The site on this SMI1/KNR4 family protein from Paenibacillaceae posed a problem of mixed chemistry. Its loops and strands placed acidic side chains among aromatic rings, so a binder had to cover nonpolar surface while leaving carboxylates with either water or a polar partner.

The target sequence was: MEMMELRIPAGFAVCYNKFYDVEPEPDADGFIKNWHYFTEDLLQIIQMRLEKGEWIVPKSGQERLIIDLGWSPDSSASGEYLLVVVNDNWDTLKEMRSRNRFEIKETLEHWLELIRAEAI

The starting design, a helical minibinder of 94 residues, was: HKLRKFSAKMSKEELAEFFKEFREGGATPEEAQKIYEELKKNFPKIIEKLKGSKKALVELIWALRELILNYIKDPKERQEISKLEDEAKRVLSQ

Backbone model:
């Protein structure tokens, strides 16, 4: 069981990562047998700021850009990956839904490059 | 000492303030379970009360995520919270 390989450029902090190269195994009553890999909290990335030669990670309540990946609804066999870019007020700037983890990987990496190019 | 006792009868302003306090200061596992159970029982009433306040709905959304991220481990309960969060996001978008 291997994690998805992700190319995350400089300027981003990975808060947590449990994004694995795995297929959902449907179970009874709309759940997933291997549900640990299909939760709402799979991957979260926050754009950092460079201040006086130090990378600073904005905190909750501060202005920040958050890239969030989860399976929605959590543990649901009828769910899908939900990849979003939001600010701290949950204004959704970008959104992508797919059951295909490779589409999610490609889109995530593309979005990070776009965000990095704008912040520089 | 303790996070103030959560009640669905709180005003819109009290609810928003409570959710912010929970998100920023955390809770004991017992407090978090009670918050979840009160939210589950009274969600239609709570969401109707917070309707029209972007700030209050945002605090609710972060509080529901706090429950999933740090407190509620049972997959059935997690799926339920995830559905409540989706409903709050839907209302926020209106």
């Amino acid at each position: 069981m291997e994690m998805m390989e992700l190319r995350i450029p400089a300027g981003f902090a990975v808060c947590y990562n449990k994004f694995y190269d795995v297929e959902p195994e449907p179970d009874a009553d709309g759940f997933i047998k291997n549900w640990h890999y299909f939760t709402e909290d799979l991957l979260q990335i926050i754009q950092m700021r460079l201040e006086k030669g130090e990378w600073i990670v904005p905190k909750s309540g501060q202005e920040r850009l958050i890239i969030d990946l989860g399976w929605s609804p959590d543990s649901s066999a009828s769910g899908e990956y939900l990849l979003v870019v939001v600010n701290d007020n949950w204004d959704t700037l970008k959104e992508m839904r797919s059951r295909n983890r490779f589409e999610i990987k490609e889109t995530l990496e593309h979005w990070l490059e776009l965000i990095r190019a704008e912040a520089i | 000492h303790k996070l103030r006792k959560f009640s669905a009868k709180m005003s819109k302003e009290e609810l928003a303030e409570f959710f912010k306090e929970f998100r920023e200061g955390g809770a004991t596992p017992e407090e978090a379970q009670k918050i979840y159970e009160e939210l589950k029982k009274n969600f239609p009433k709570i969401i109707e009360k917070l309707k029209g306040s972007k700030k209050a709905l945002v605090e609710l959304i972060w509080a529901l995520r706090e429950l999933i991220l740090n407190y509620i481990k049972d997959p059935k309960e997690r799926q339920e919270i995830s559905k409540l969060e989706d409903e709050a996001k839907r209302v926020l978008s209106q």

All structures and outcomes below were computed, and none was confirmed by experiment.

The first candidate was V58->A, in binder helix 3, where the valine rested against target N89. The prediction suggested that it might render the binder far less potent than the starting design. No reliable pose emerged, so the cause stayed unclear, although alanine may have offered too little to that polar loop. The valine was retained.

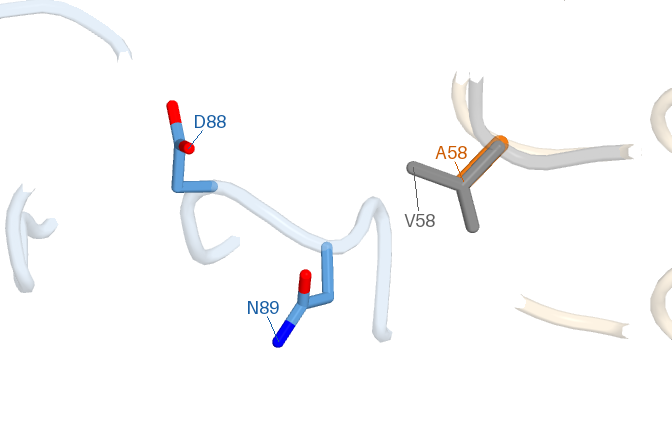
V58->A is overlaid on the earlier pose near target D88 and N89, with the old side chain gray, the new one orange and target residues blue. Dashes in these pictures mark polar contacts in a single prediction; the description keeps to bonds found in a majority of the models.

R78->E/S82->D changed binder helix 4. R78 formed salt bridges with target D41 and D74 and lay against W35, near K18, while S82 touched target P73 and hydrogen-bonded to E40 and the D74 backbone. The result was a large loss of predicted affinity, and the pair was dropped. The complex could not be modelled with confidence. Two new carboxylates facing an acidic patch probably caused repulsion, though their shares could not be separated.

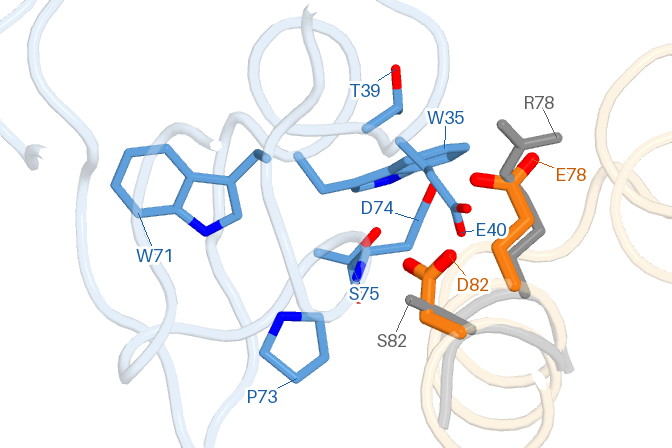
R78->E/S82->D is overlaid on the earlier pose beside target W35, E40, P73 and D74.

R23->G/I61->F replaced a helix 1 arginine that hydrogen-bonded to target S60 and a helix 3 isoleucine that leaned on target W90. Applied to the starting design, it strongly disfavored predicted binding and was discarded. The binder's placement became uncertain. Phenylalanine may have crowded the tryptophan, or glycine may have loosened its helix.

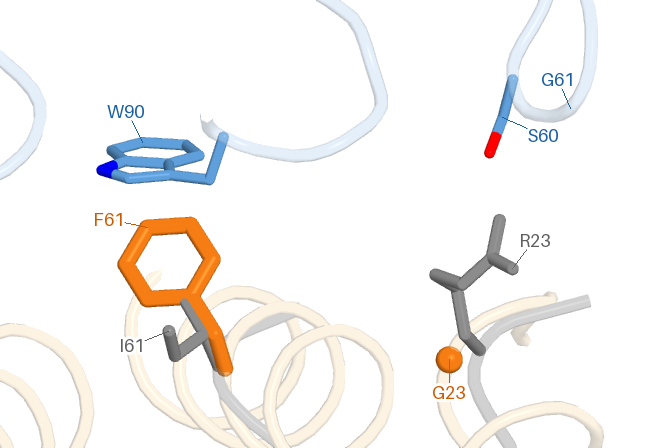
R23->G/I61->F is shown on the earlier pose with target S60, G61 and W90.

In K76->N/E85->N, the binder gave up a lysine lying against target F31 and a glutamate close to the like charge of target E40. The computation placed it far below the starting design, which was kept. There was no dependable pose to inspect. Any relief of repulsion was apparently outweighed, perhaps because asparagine is short and a poor helix former.

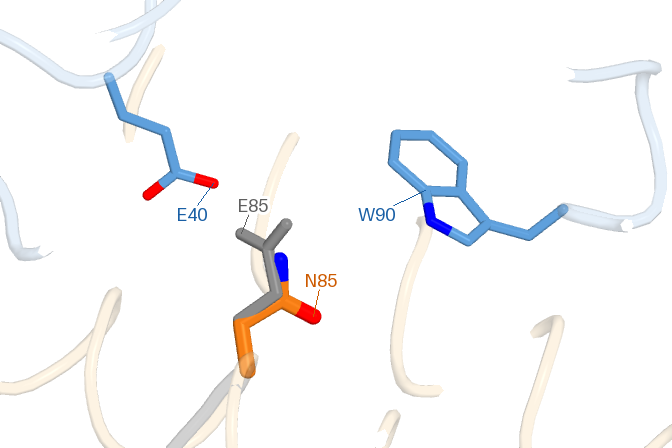
E85->N is shown on the earlier pose near target E40 and W90.

K76->Y changed only the binder lysine that contacted target F31. By prediction, this variant probably bound far less strongly than the starting design, and it was set aside. No convincing arrangement was found. Two aromatic rings can pack well, but a rigid ring may not have fitted where a flexible chain had.

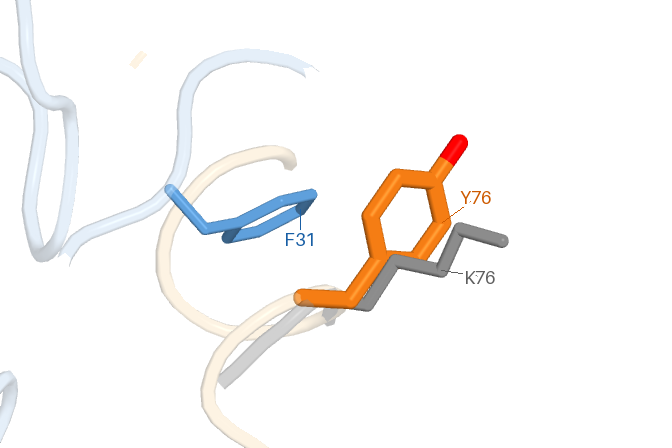
K76->Y is overlaid on the earlier pose next to target F31.

R23->F/K89->L exchanged the binder arginine bonded to target S60 and the helix 4 lysine resting on target W90. The modelling suggested about the same binding potency as the starting design, which stayed in place. F23 only grazed target S60, while L89 kept the contact with target W90. Neither positive charge seemed essential, although opposing effects could have cancelled.

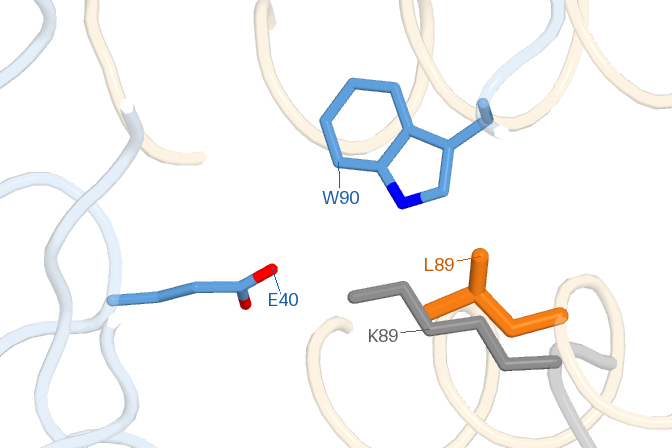
K89->L is shown with target E40 and W90.

I68->V/R78->E shortened a binder isoleucine that touched target E40 and reversed the charge of the arginine paired with target D41 and D74. Predicted affinity fell steeply, and the candidate was rejected. It gave no trustworthy pose. Both candidates containing R78->E had now fared badly, which cast suspicion on the charge reversal, but neither had isolated it.

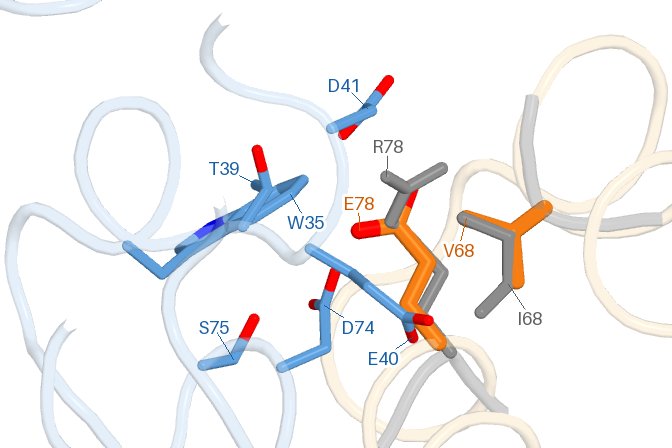
I68->V/R78->E is laid onto the earlier pose among target W35, E40, D41 and D74.

D86->V/K89->V altered two helix 4 residues, an aspartate hydrogen-bonded to target S72 and the lysine on target W90. Applied to the starting design, the pair favored predicted binding, and this became the best design so far. V86 scarcely reached target S72, and V89 still met target W90. Elsewhere, binder K83 gained contact with target P73 and binder L92 with target W90, while binder R65 lost its hydrogen bond to target Y16. Broader nonpolar packing along helix 4 plausibly outweighed the lost hydrogen bonds, though neither valine could be credited alone.

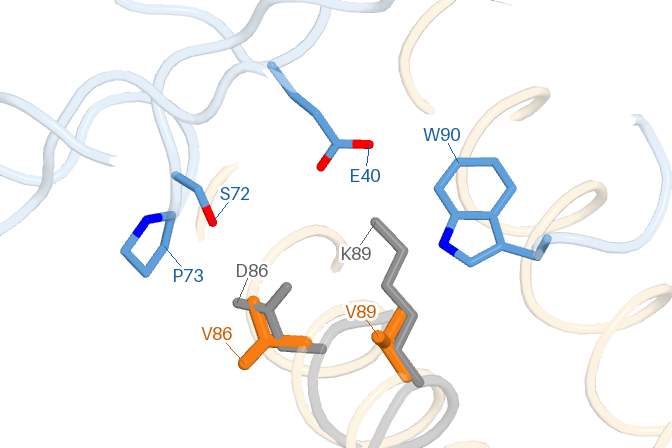
D86->V/K89->V is shown with target E40, S72, P73 and W90.

Q79->R replaced a binder glutamine that now lay against target F31 and S76. The prediction put it far below the best design so far, and it was not kept. With no credible pose, contacts could not explain the result. A longer, charged side chain may have been hard to accommodate between these loops, despite the acidic residues nearby.

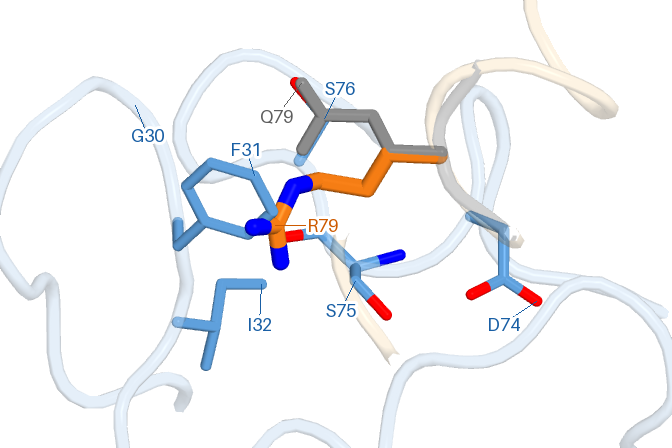
Q79->R is laid onto the earlier pose near target F31, D74, S75 and S76.

L69->Y/K76->M changed the helix 3 leucine that contacted target Y16 and D41, along with the lysine on target F31. The variant was expected to bind far less strongly than the best design so far and was dropped. Its pose was unresolved. Tyrosine might have been too bulky for the leucine's place, but the loss of charge at binder position 76 could also have mattered.

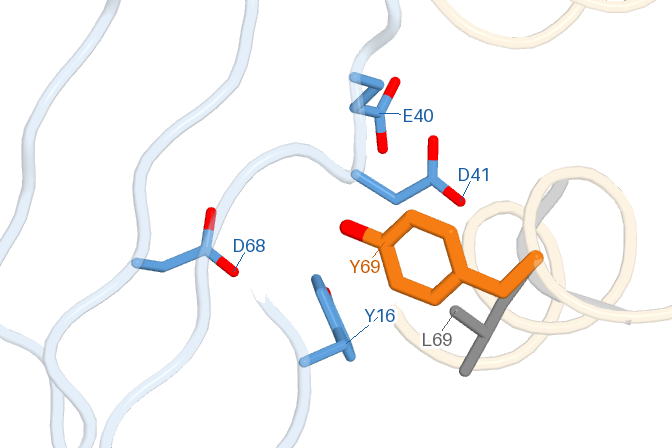
L69->Y is overlaid on the earlier pose among target Y16, E40, D41 and D68.

I68->K put a lysine where the binder's isoleucine had pressed against target E40. The calculation indicated that it might leave the binder far less potent than the best design so far, so the isoleucine stayed. No reliable geometry supported a new salt bridge. This position may have needed compact nonpolar packing, especially as target E40 already had a charged partner in binder R65.

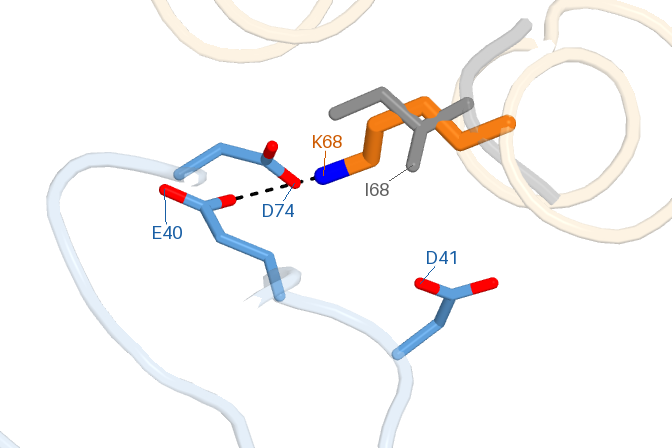
I68->K is shown near target E40, D41 and D74.

Q79->W introduced a large ring in place of the binder glutamine touching target F31 and S76. Predicted affinity dropped relative to the best design so far, and the glutamine was retained. W79 reached target G30 as well as F31 and S76, but binder R78 lost contact with target W35, and binder K83 with target P73. The ring probably gained its local packing by shifting the rest of helix 4.

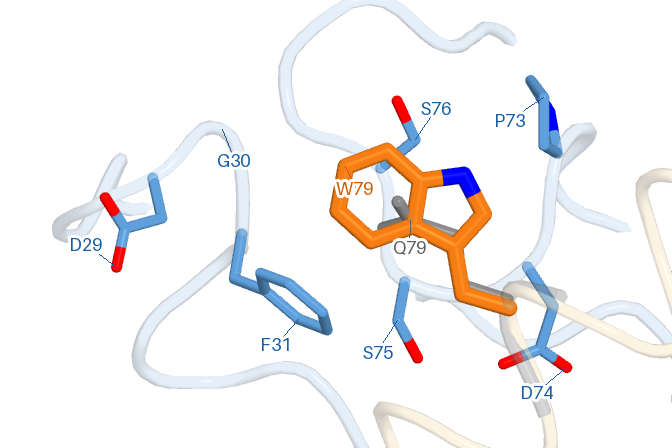
Q79->W is shown with target G30, F31, P73 and S76.

W62->L/K76->Y replaced the binder tryptophan that packed against target I66 and W90 and hydrogen-bonded to the D88 backbone, together with the lysine on target F31. Applied to the best design so far, it heavily disfavored modelled binding and was discarded. The binder had no well-defined placement. Leucine could not supply the indole's hydrogen bond, but K76->Y alone had already been very damaging, so the cost of W62->L remained unknown.

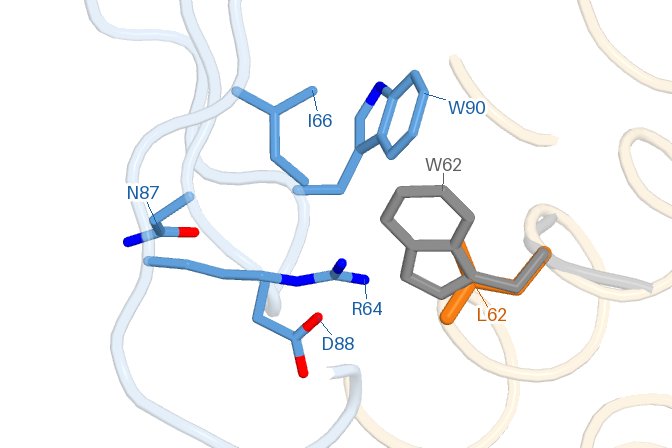
W62->L is laid onto the earlier pose beside target I66, D88 and W90.

V58->S placed a small polar residue where the binder's valine met target N89. The computation ranked it above the best design so far, and it was carried forward. S58 still touched target N89, and the only new contact brought binder R23 near the like charge of target R64, which did not explain a gain. Given the earlier result with alanine, small size alone was an unlikely cause. A hydroxyl may have suited this polar loop, though no new hydrogen bond appeared and alanine had been tried in a different background.

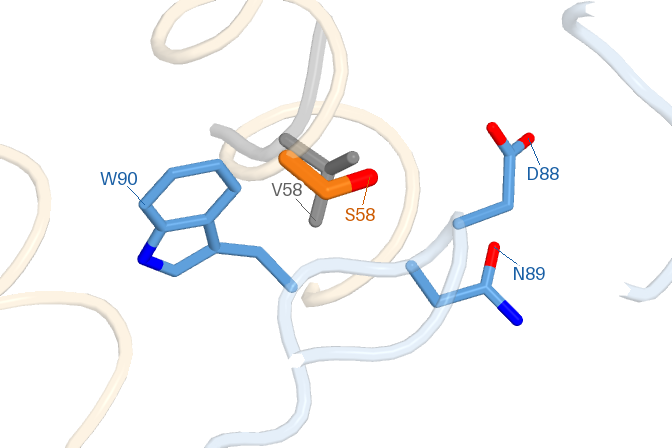
V58->S is shown beside target D88, N89 and W90.

I61->V/K83->Y trimmed the binder isoleucine on target W90 and replaced the lysine on target P73. By prediction, the variant probably bound less strongly than the best design so far, and it was set aside. Both new residues kept those partners. Binder S82 gained packing against target E40, while binder Q79 lost a hydrogen bond it had been making to the target S75 backbone. Thinner coverage of the tryptophan or a small shift of helix 4 could have been responsible.

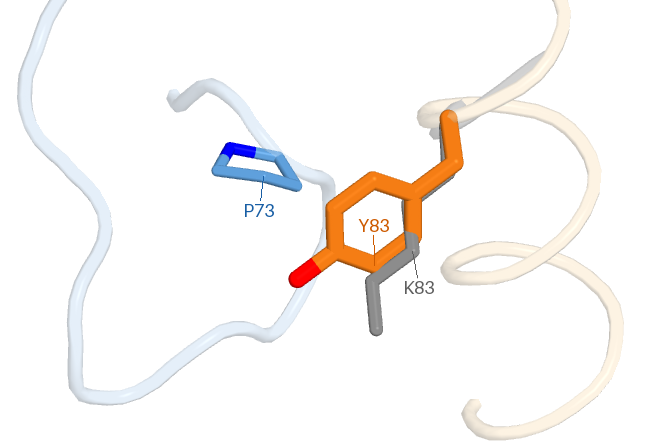
K83->Y is shown next to target P73.

K76->R exchanged the binder lysine on target F31 for another long, basic residue. The modelling suggested that it might make the binder more potent than the best design so far, and it was adopted. R76 lay against the same phenylalanine and gained no new partner. Its flat guanidinium group may have suited the aromatic ring better. A preference for a long cation also fitted the results with tyrosine, asparagine and methionine, although the latter two had been tried only alongside other mutations.

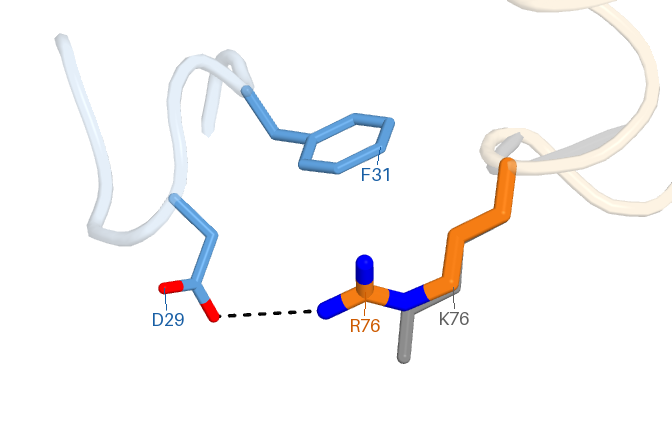
K76->R is shown with target D29 and F31.

R23->T/R65->K changed two binder arginines. R23 hydrogen-bonded to target S60 and sat near target R64, while R65 formed salt bridges with target E40 and D68 and rested on W90. The outcome was a loss of predicted affinity against the best design so far, so both arginines stayed. T23 made no persistent contact, whereas K65 kept the salt bridges and the packing. The missing hydrogen bond may have mattered, or lysine may have spanned the two carboxylates less well.

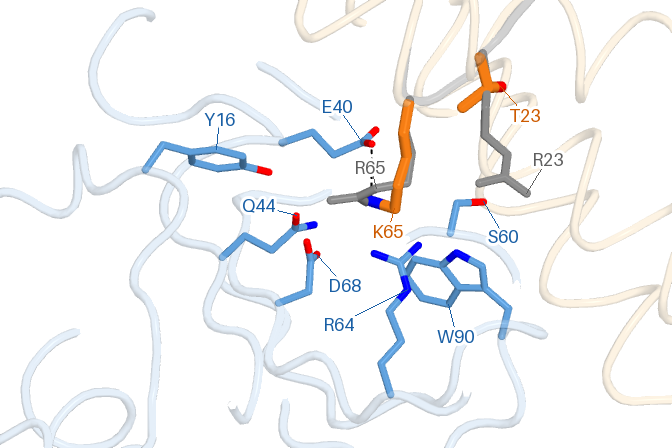
R23->T/R65->K is shown with target E40, S60, R64, D68 and W90.

I61->N put an amide in place of the binder isoleucine against target W90. Applied to the best design so far, it strongly disfavored computed binding and was rejected. N61 still touched the tryptophan, so proximity alone was evidently insufficient. Burying a polar amide without a hydrogen-bond partner likely cost more than its packing returned.

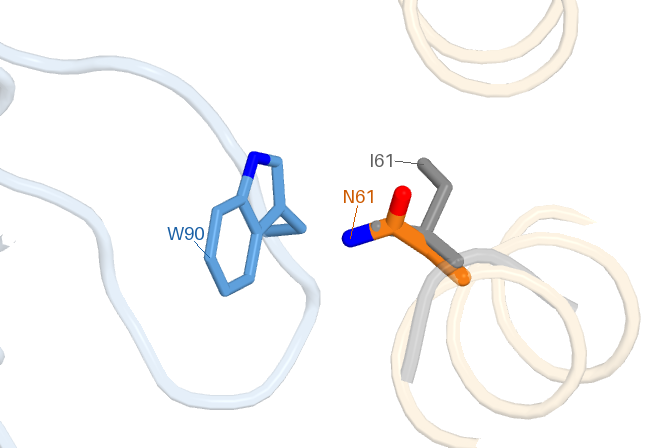
I61->N is shown against target W90.

S58->V restored the original residue where the binder's serine contacted target N89. The prediction placed it below the best design so far, and the serine was kept. V58 touched target N89, as binder K54 now did too. Binder Q79 gained a hydrogen bond to the target G30 backbone, and binder R23 no longer sat near target R64. These seemingly helpful changes did not explain the decline, but the reversal supported the earlier preference for serine.

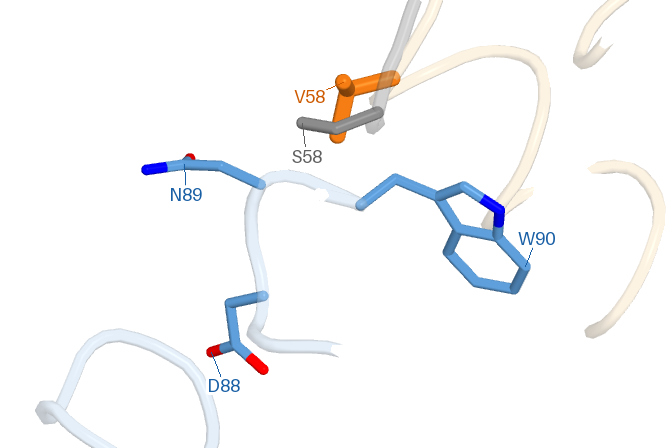
S58->V is shown beside target D88, N89 and W90.

The best design overall carried V58->S/K76->R/D86->V/K89->V. It had a confidently modelled interface and was predicted to bind far better than the starting design.

Its sequence was: HKLRKFSAKMSKEELAEFFKEFREGGATPEEAQKIYEELKKNFPKIIEKLKGSKKALSELIWALRELILNYIKDPRERQEISKLEVEAVRVLSQ

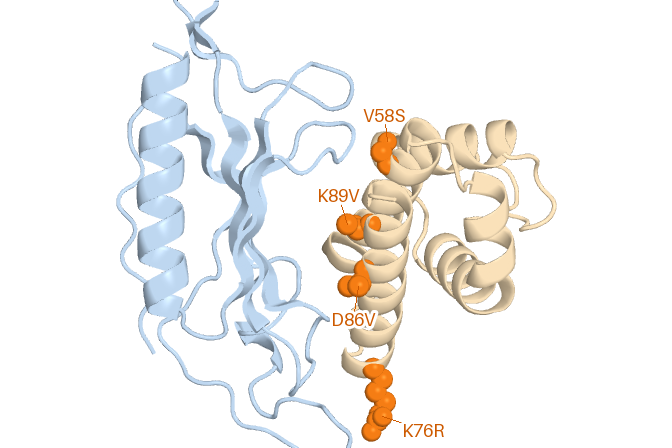
The whole final complex is shown with the target pale blue, the binder pale orange and the side chains that differ from the start as orange spheres.

Taken together, the predictions favored a binder that used helices 3 and 4 to surround target W90 and pair with the neighboring acids. Binder I61, W62, R65, V89 and L92 enclosed that tryptophan, with the clearest evidence for a nonpolar side chain at position 61. Binder R65 paired with target E40 and D68, and binder R78 with target D41 and D74. Alongside them, binder I68 and L69 supplied aliphatic packing and S82 supplied hydrogen bonds. Several of these residues were mutated only in pairs, so their individual importance was inferred partly from their contacts.

Around that center, the predictions favored serine at binder position 58, arginine at 76 against target F31, glutamine at 79, and valines together at 86 and 89. They disfavored acids introduced together at 78 and 82, asparagine at 61, lysine at 68, alanine at 58, tyrosine at 76, and bulky replacements at 79. Added positive charge or extra contacts did not reliably improve predicted binding, which appeared to depend on how each side chain suited its immediate neighbors.